Scientist: The binder covers a mostly helical surface on a sulfate transporter from Chromatiaceae, where nonpolar side chains lie beside charged ones.

The target sequence is MKARLIATGQRDARVEGPLDFDTVGPLLAAGEALLRRPGALRIDLGGVSAANSAGLALLLEWMDIARSRRITLSYLHLPESLRRIAAFSNLEALLPVEEVR

The starting minibinder, 92 residues long, is MNEKEKRIAERKMELMLQFFEEQGLEEKFGLTEEAVEAVKEIFSAFAKGELILSHILKLRRLMKNKKDKVFLVAHLLDIMKKAEDIVEEEEQ

How do they meet?

Colleague: Binder helix 5 runs across target F21, S53, A57 and F88. Helix 4 faces target E61, D64 and L94, while helix 3 and the following loop reach target F88 to N90. All structures and changes in binding here are computed, not measured. Each design is compared with the current lead, initially the starting sequence.

Scientist: What do V70L and L77Q, both in binder helix 5, do?

Colleague: The modelled interface deteriorates sharply, and neither is kept. Binder position 70 stays against target A57 but trades L28 and E61 for V24 and L58. Binder L77 lies against target S53 and L56, whereas glutamine retains only L56. A polar amide may be costly there, though the two replacements cannot be separated.

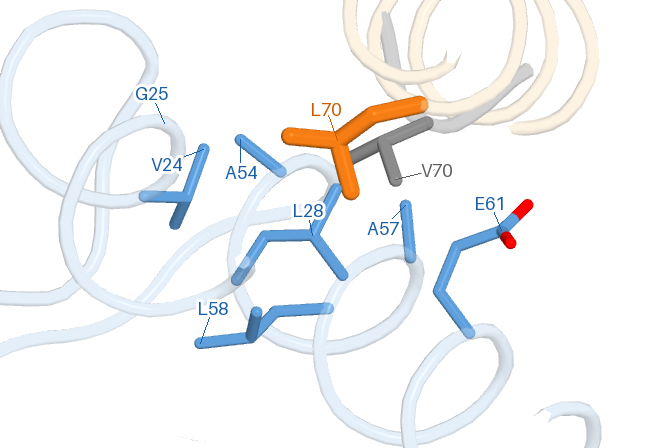
V70L is shown with the old side chain in gray, the new one in orange and target residues, including V24, L28, A57 and L58, in blue. Here and below, any dashes link polar atoms that lie close in one sampled model; the discussion ignores those that don't recur across predictions.

Scientist: And F71V alone, in the same helix?

Colleague: It outperforms the start in silico and becomes the current lead. The phenylalanine touches target V24, while valine meets target F21. Binder V70 picks up target V24, and binder K69 gains a salt bridge to target E61, so the smaller side chain may let the helix settle differently.

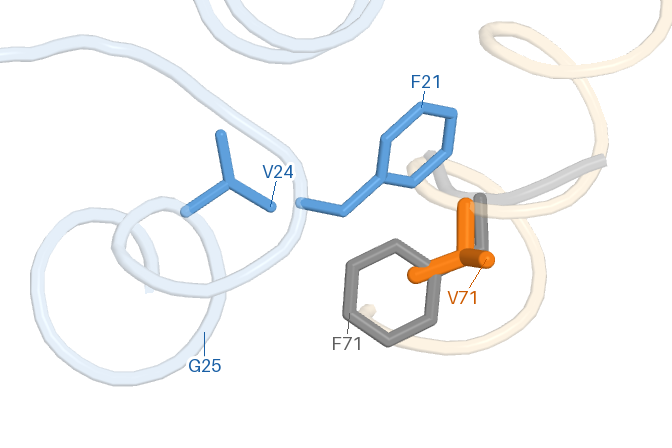
F71V is shown beside target F21, V24 and G25.

Scientist: How about F46M in helix 3 with D78Y in helix 5?

Colleague: That design comes out far behind in the prediction. Methionine preserves the contact with target F88, but tyrosine gives up the hydrogen bond from binder D78 to target S53 and only grazes that serine. Losing a short polar partner for the serine is a plausible cause, although methionine may contribute.

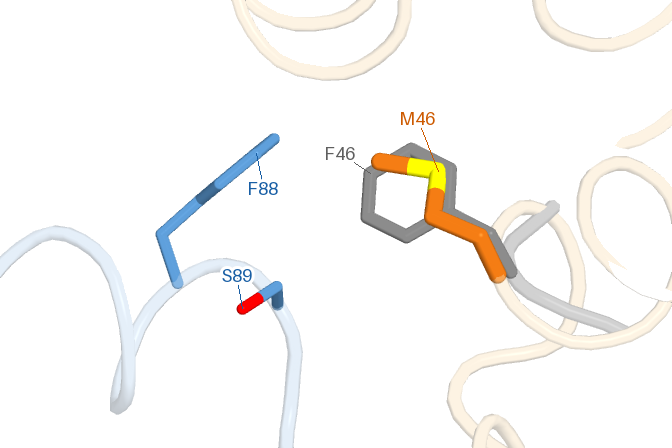
F46M appears with target F88 and S89.

Scientist: What happens with H75D and K81E along helix 5?

Colleague: Together they are predicted to be very damaging. Binder position 75 still meets target F21, and position 81 still meets target F88, but the salt bridge from binder K69 to target E61 disappears. Both replacements put a carboxylate beside an aromatic ring, which may be unfavorable at either site.

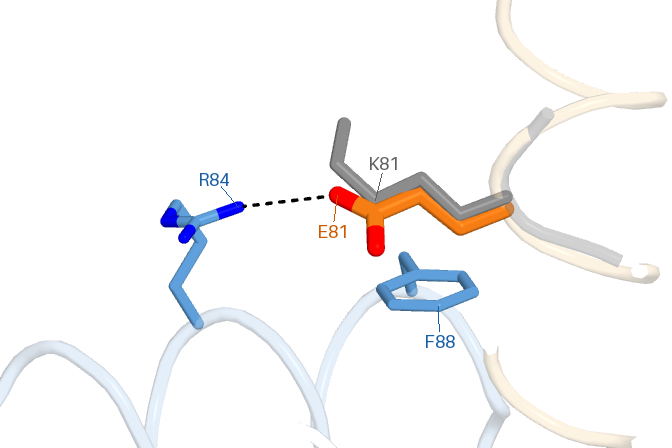
K81E is drawn near target R84 and F88.

Scientist: Suppose binder helix 3 takes F46W and helix 5 takes E84L.

Colleague: The modelled interface improves, and both join F71V in the current lead. Binder F46 simply rests on target F88; tryptophan, with its ring NH, hydrogen-bonds to that residue's backbone and lies against target S89. Binder L84 keeps the glutamate's contact with target F88 without the charge. Either replacement could explain the gain.

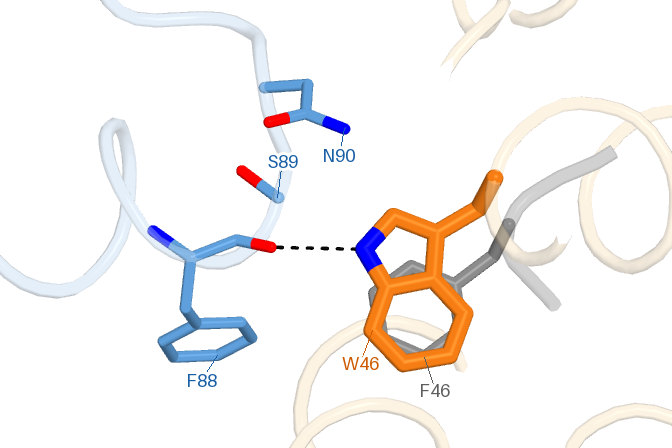
F46W is shown with target F88, S89 and N90.

Scientist: What about I52N, in the binder loop before helix 4, with V70E?

Colleague: This design underperforms heavily in silico. Binder position 52 hardly reaches the target either way. Binder V70, however, sits against target V24, A57 and E61, and glutamate loses V24 and A57 while bringing its negative charge close to E61. Repulsion is a likely explanation. Binder R60 also loses its salt bridge to target D64.

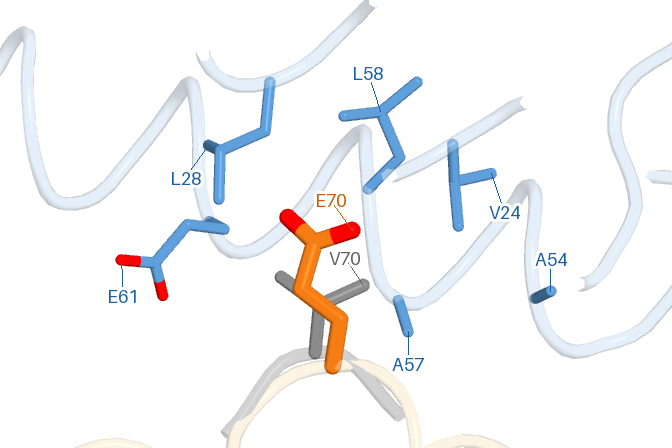
V70E appears among target V24, L28, A57 and E61.

Scientist: And L77K by itself?

Colleague: It comes out far behind in the prediction. The binder cannot be placed reliably, so there are no new contacts to describe. Since the leucine lies against target S53 and L56, I infer that this site accommodates a charged group poorly.

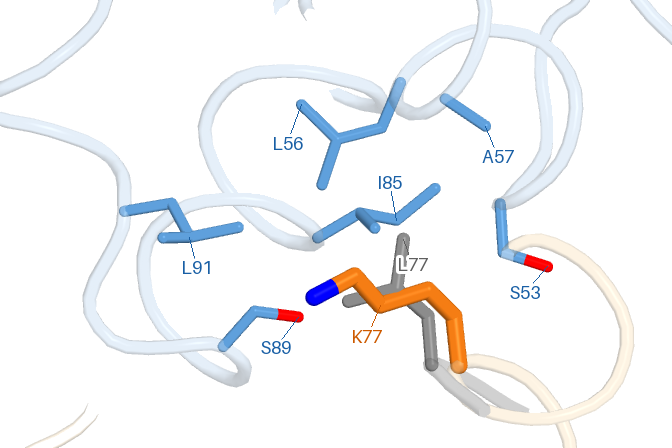
L77K is drawn with target S53, L56, I85 and L91.

Scientist: How does L57F in helix 4 fare alongside V71F?

Colleague: The pair is predicted to be advantageous and is carried into the current lead. Binder L57 touches target D64, while phenylalanine spreads across target M63, D64 and R67. Binder position 71 regains its original ring, now meeting both target F21 and V24. Broader coverage at either site may help, though valine's earlier advantage at 71 makes position 57 the likelier source.

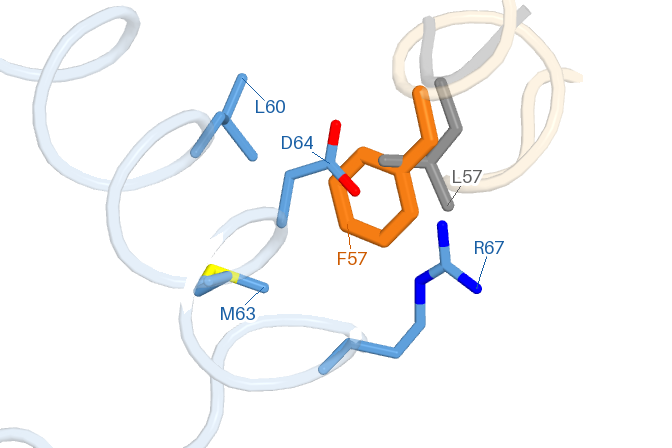
L57F is shown against target L60, M63, D64 and R67.

Scientist: Take I56E and F57Y, neighbors in binder helix 4.

Colleague: The modelled interface deteriorates. Binder I56 contacts target L91, whereas glutamate leaves it and only brushes target L60. Tyrosine keeps target D64 and R67 but loses M63. Each replacement gives up a nonpolar contact, and new hydrogen bonds from binder G49 and E50 to target N90 apparently do not compensate.

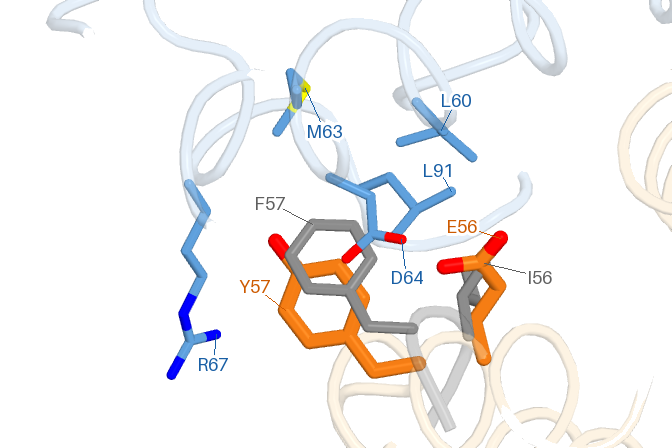
F57Y and I56E appear with target L60, M63, D64, R67 and L91.

Scientist: What does F71L do?

Colleague: It is predicted to be tolerated, leaving the current lead in place. Leucine keeps target F21 and releases target V24, which binder V70 then covers. That sharing between neighbors may be why the ring is dispensable.

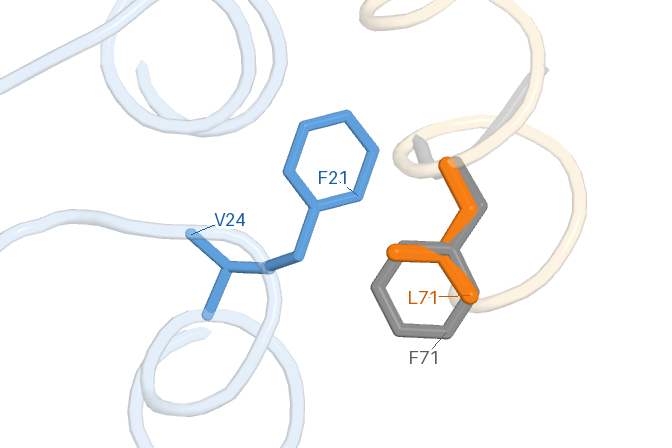
F71L is drawn beside target F21 and V24.

Scientist: And F57Y on its own?

Colleague: It comes out about level in the prediction and is not adopted. Tyrosine again holds target D64 and R67 without M63, so that loss seems to cost little. This points to I56E as the liability in the earlier pair, probably because a charge replaces the nonpolar partner of target L91.

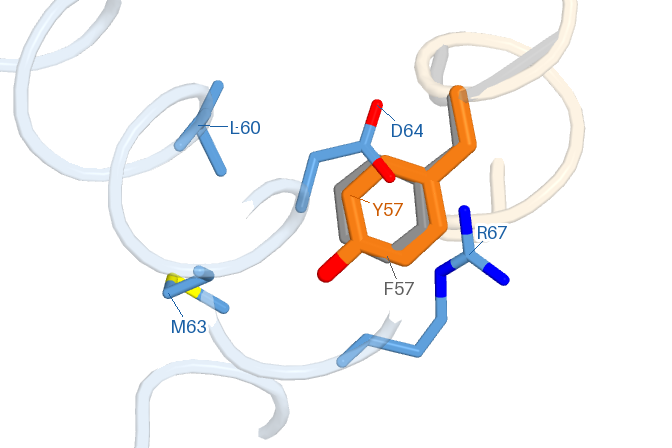
F57Y is shown near target M63, D64 and R67.

Scientist: What follows from F71Y with V73E in helix 5?

Colleague: The design underperforms in silico. Tyrosine retains target F21 but not V24. Binder V73 rests on target A57, while glutamate makes only glancing contact with target A57 and L60. Because F71L sheds the same V24 contact harmlessly, I suspect the charge at binder position 73, though the tyrosine hydroxyl could also matter.

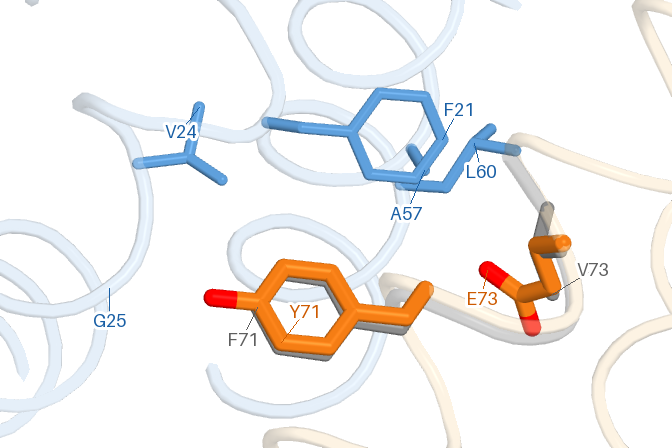
F71Y and V73E appear with target F21, V24, A57 and L60.

Scientist: How about I52W in the loop and K67M in helix 5?

Colleague: The modelled interface is about as good as before, and neither is kept. Tryptophan reaches target L94, which isoleucine scarcely touches. Methionine extends the lysine's contact with target G25 to V24 and L28, while binder F71 loses target V24. The added contact brings no clear benefit.

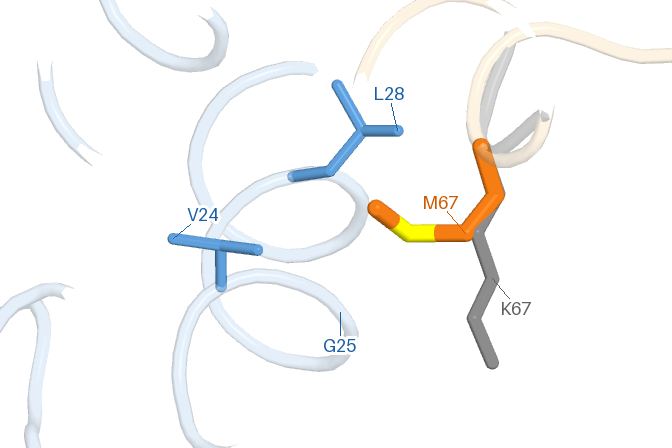
K67M is drawn with target V24, G25 and L28.

Scientist: What about F57L together with K69R in helix 5?

Colleague: That design comes out behind in the prediction. Leucine loses target M63 and only skims D64 and R67. Binder K69 forms salt bridges with target E61 and D64, whereas arginine keeps only E61. The result fits a preference for a ring at binder position 57, but reduced charge pairing could explain it too.

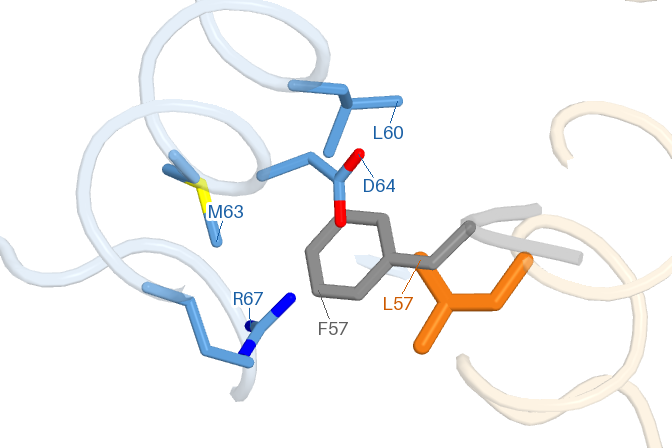
F57L is shown facing target M63, D64 and R67.

Scientist: Suppose L77F is combined with K81E.

Colleague: The combination is predicted to be tolerated, without displacing the current lead. Phenylalanine leaves target S53, keeps L56 and reaches L60, I85, S89 and L91. Binder E81 stays against target F88 and adds a salt bridge to target R84. So K81E is acceptable in this setting, which casts suspicion on H75D earlier, although gains and losses might be cancelling here.

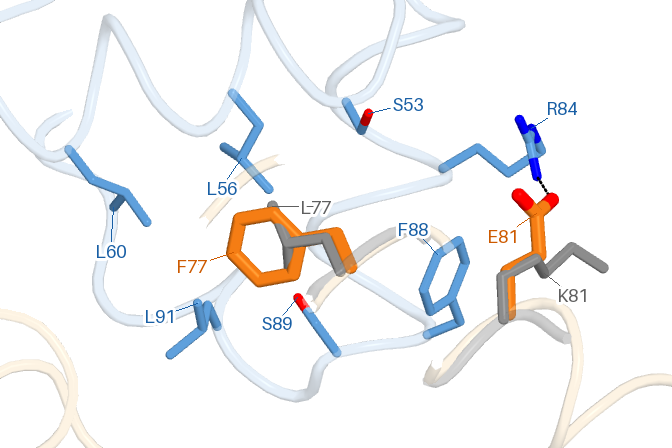
L77F and K81E appear among target L56, L60, R84, F88 and L91.

Scientist: What does L51D do in the binder loop?

Colleague: It performs about equally in silico, so leucine stays. Aspartate gives up the contact with target L91 and lies just within reach of target L94. Binder I52 and L53 now meet target L91, suggesting that neighbors can fill in.

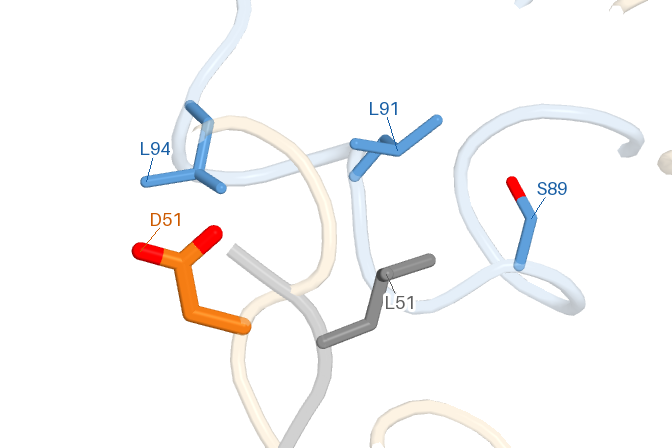
L51D is drawn near target S89, L91 and L94.

Scientist: And L77V?

Colleague: The prediction is essentially a tie, and the current lead stands. Valine keeps target S53 and exchanges L56 for F88. Alongside the phenylalanine, lysine and glutamine designs, this suggests that nonpolar character matters more than size at binder position 77.

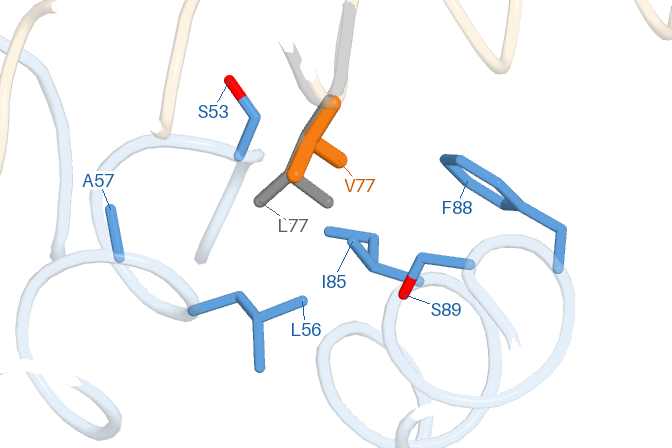
L77V is shown with target S53, L56 and F88.

Scientist: How does K67F fare?

Colleague: It is predicted to be neutral and is not retained. The ring keeps the lysine's contact with target G25 and adds target L28. As with methionine, more nonpolar surface at this binder position seems to offer little.

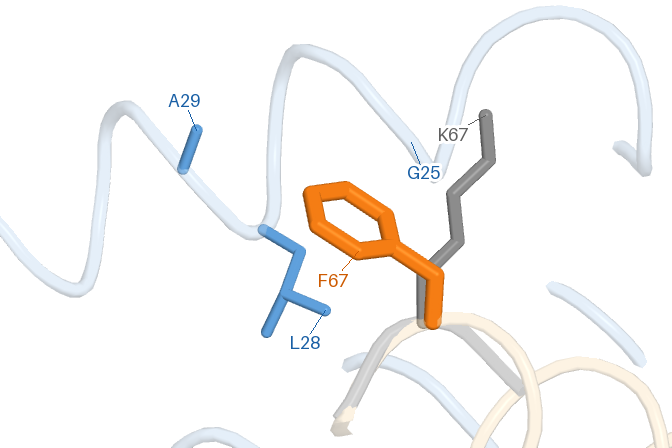
K67F appears beside target G25, L28 and A29.

Scientist: What about V73I?

Colleague: It roughly matches the current lead in silico, so valine remains. Both side chains rest on target A57, and the extra carbon finds no new partner.

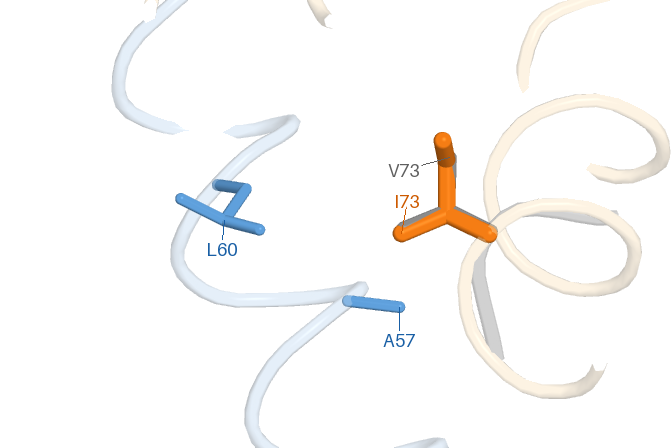
V73I is drawn with target A57 and L60.

Scientist: Which design is best overall?

Colleague: The one carrying F46W, L57F and E84L, with binder position 71 back at phenylalanine. It comes out far ahead of the start in the prediction, and its interface is modelled with confidence, although binder L84 no longer contacts target F88.

Its sequence is MNEKEKRIAERKMELMLQFFEEQGLEEKFGLTEEAVEAVKEIFSAWAKGELILSHIFKLRRLMKNKKDKVFLVAHLLDIMKKALDIVEEEEQ

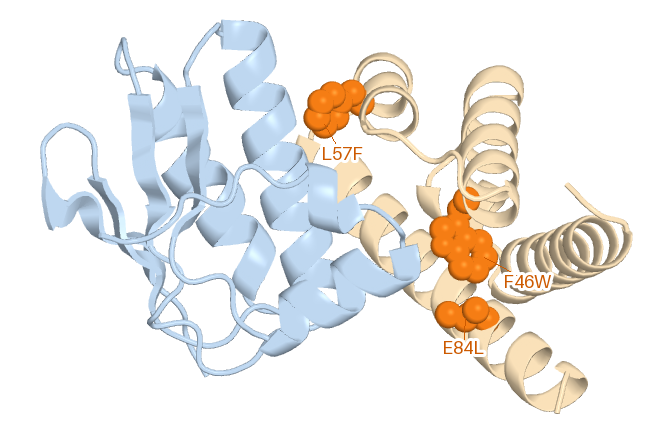
The whole final complex is shown with the target in pale blue, the binder in pale orange and the side chains that differ from the start as orange spheres.

Scientist: So what does this target want from a binder?

Colleague: The predictions favor a nonpolar face on binder helix 5: valine at 70, valine or isoleucine at 73 against target A57, and leucine, valine or phenylalanine at 77. Binder position 71 accepts several hydrophobic sizes beside target F21. The best design also keeps hydrogen bonds from binder A74 and D78 to target S53, and salt bridges from binder K69 to target E61 and D64.

Around that helix, the favored designs have tryptophan at binder position 46 to reach the backbone of target F88, a nonpolar residue at 56, and an aromatic ring at 57 over target D64 and R67. The gains at 46 and 57 both come from paired replacements, so their individual worth is less certain.

The predictions argue against lysine at binder position 77 and, from paired replacements, against glutamine there, acidic residues at 56, 70, 73 and 75, and tyrosine at 78. Extra hydrophobic bulk at binder positions 52 and 67 adds contact without any clear gain in predicted binding.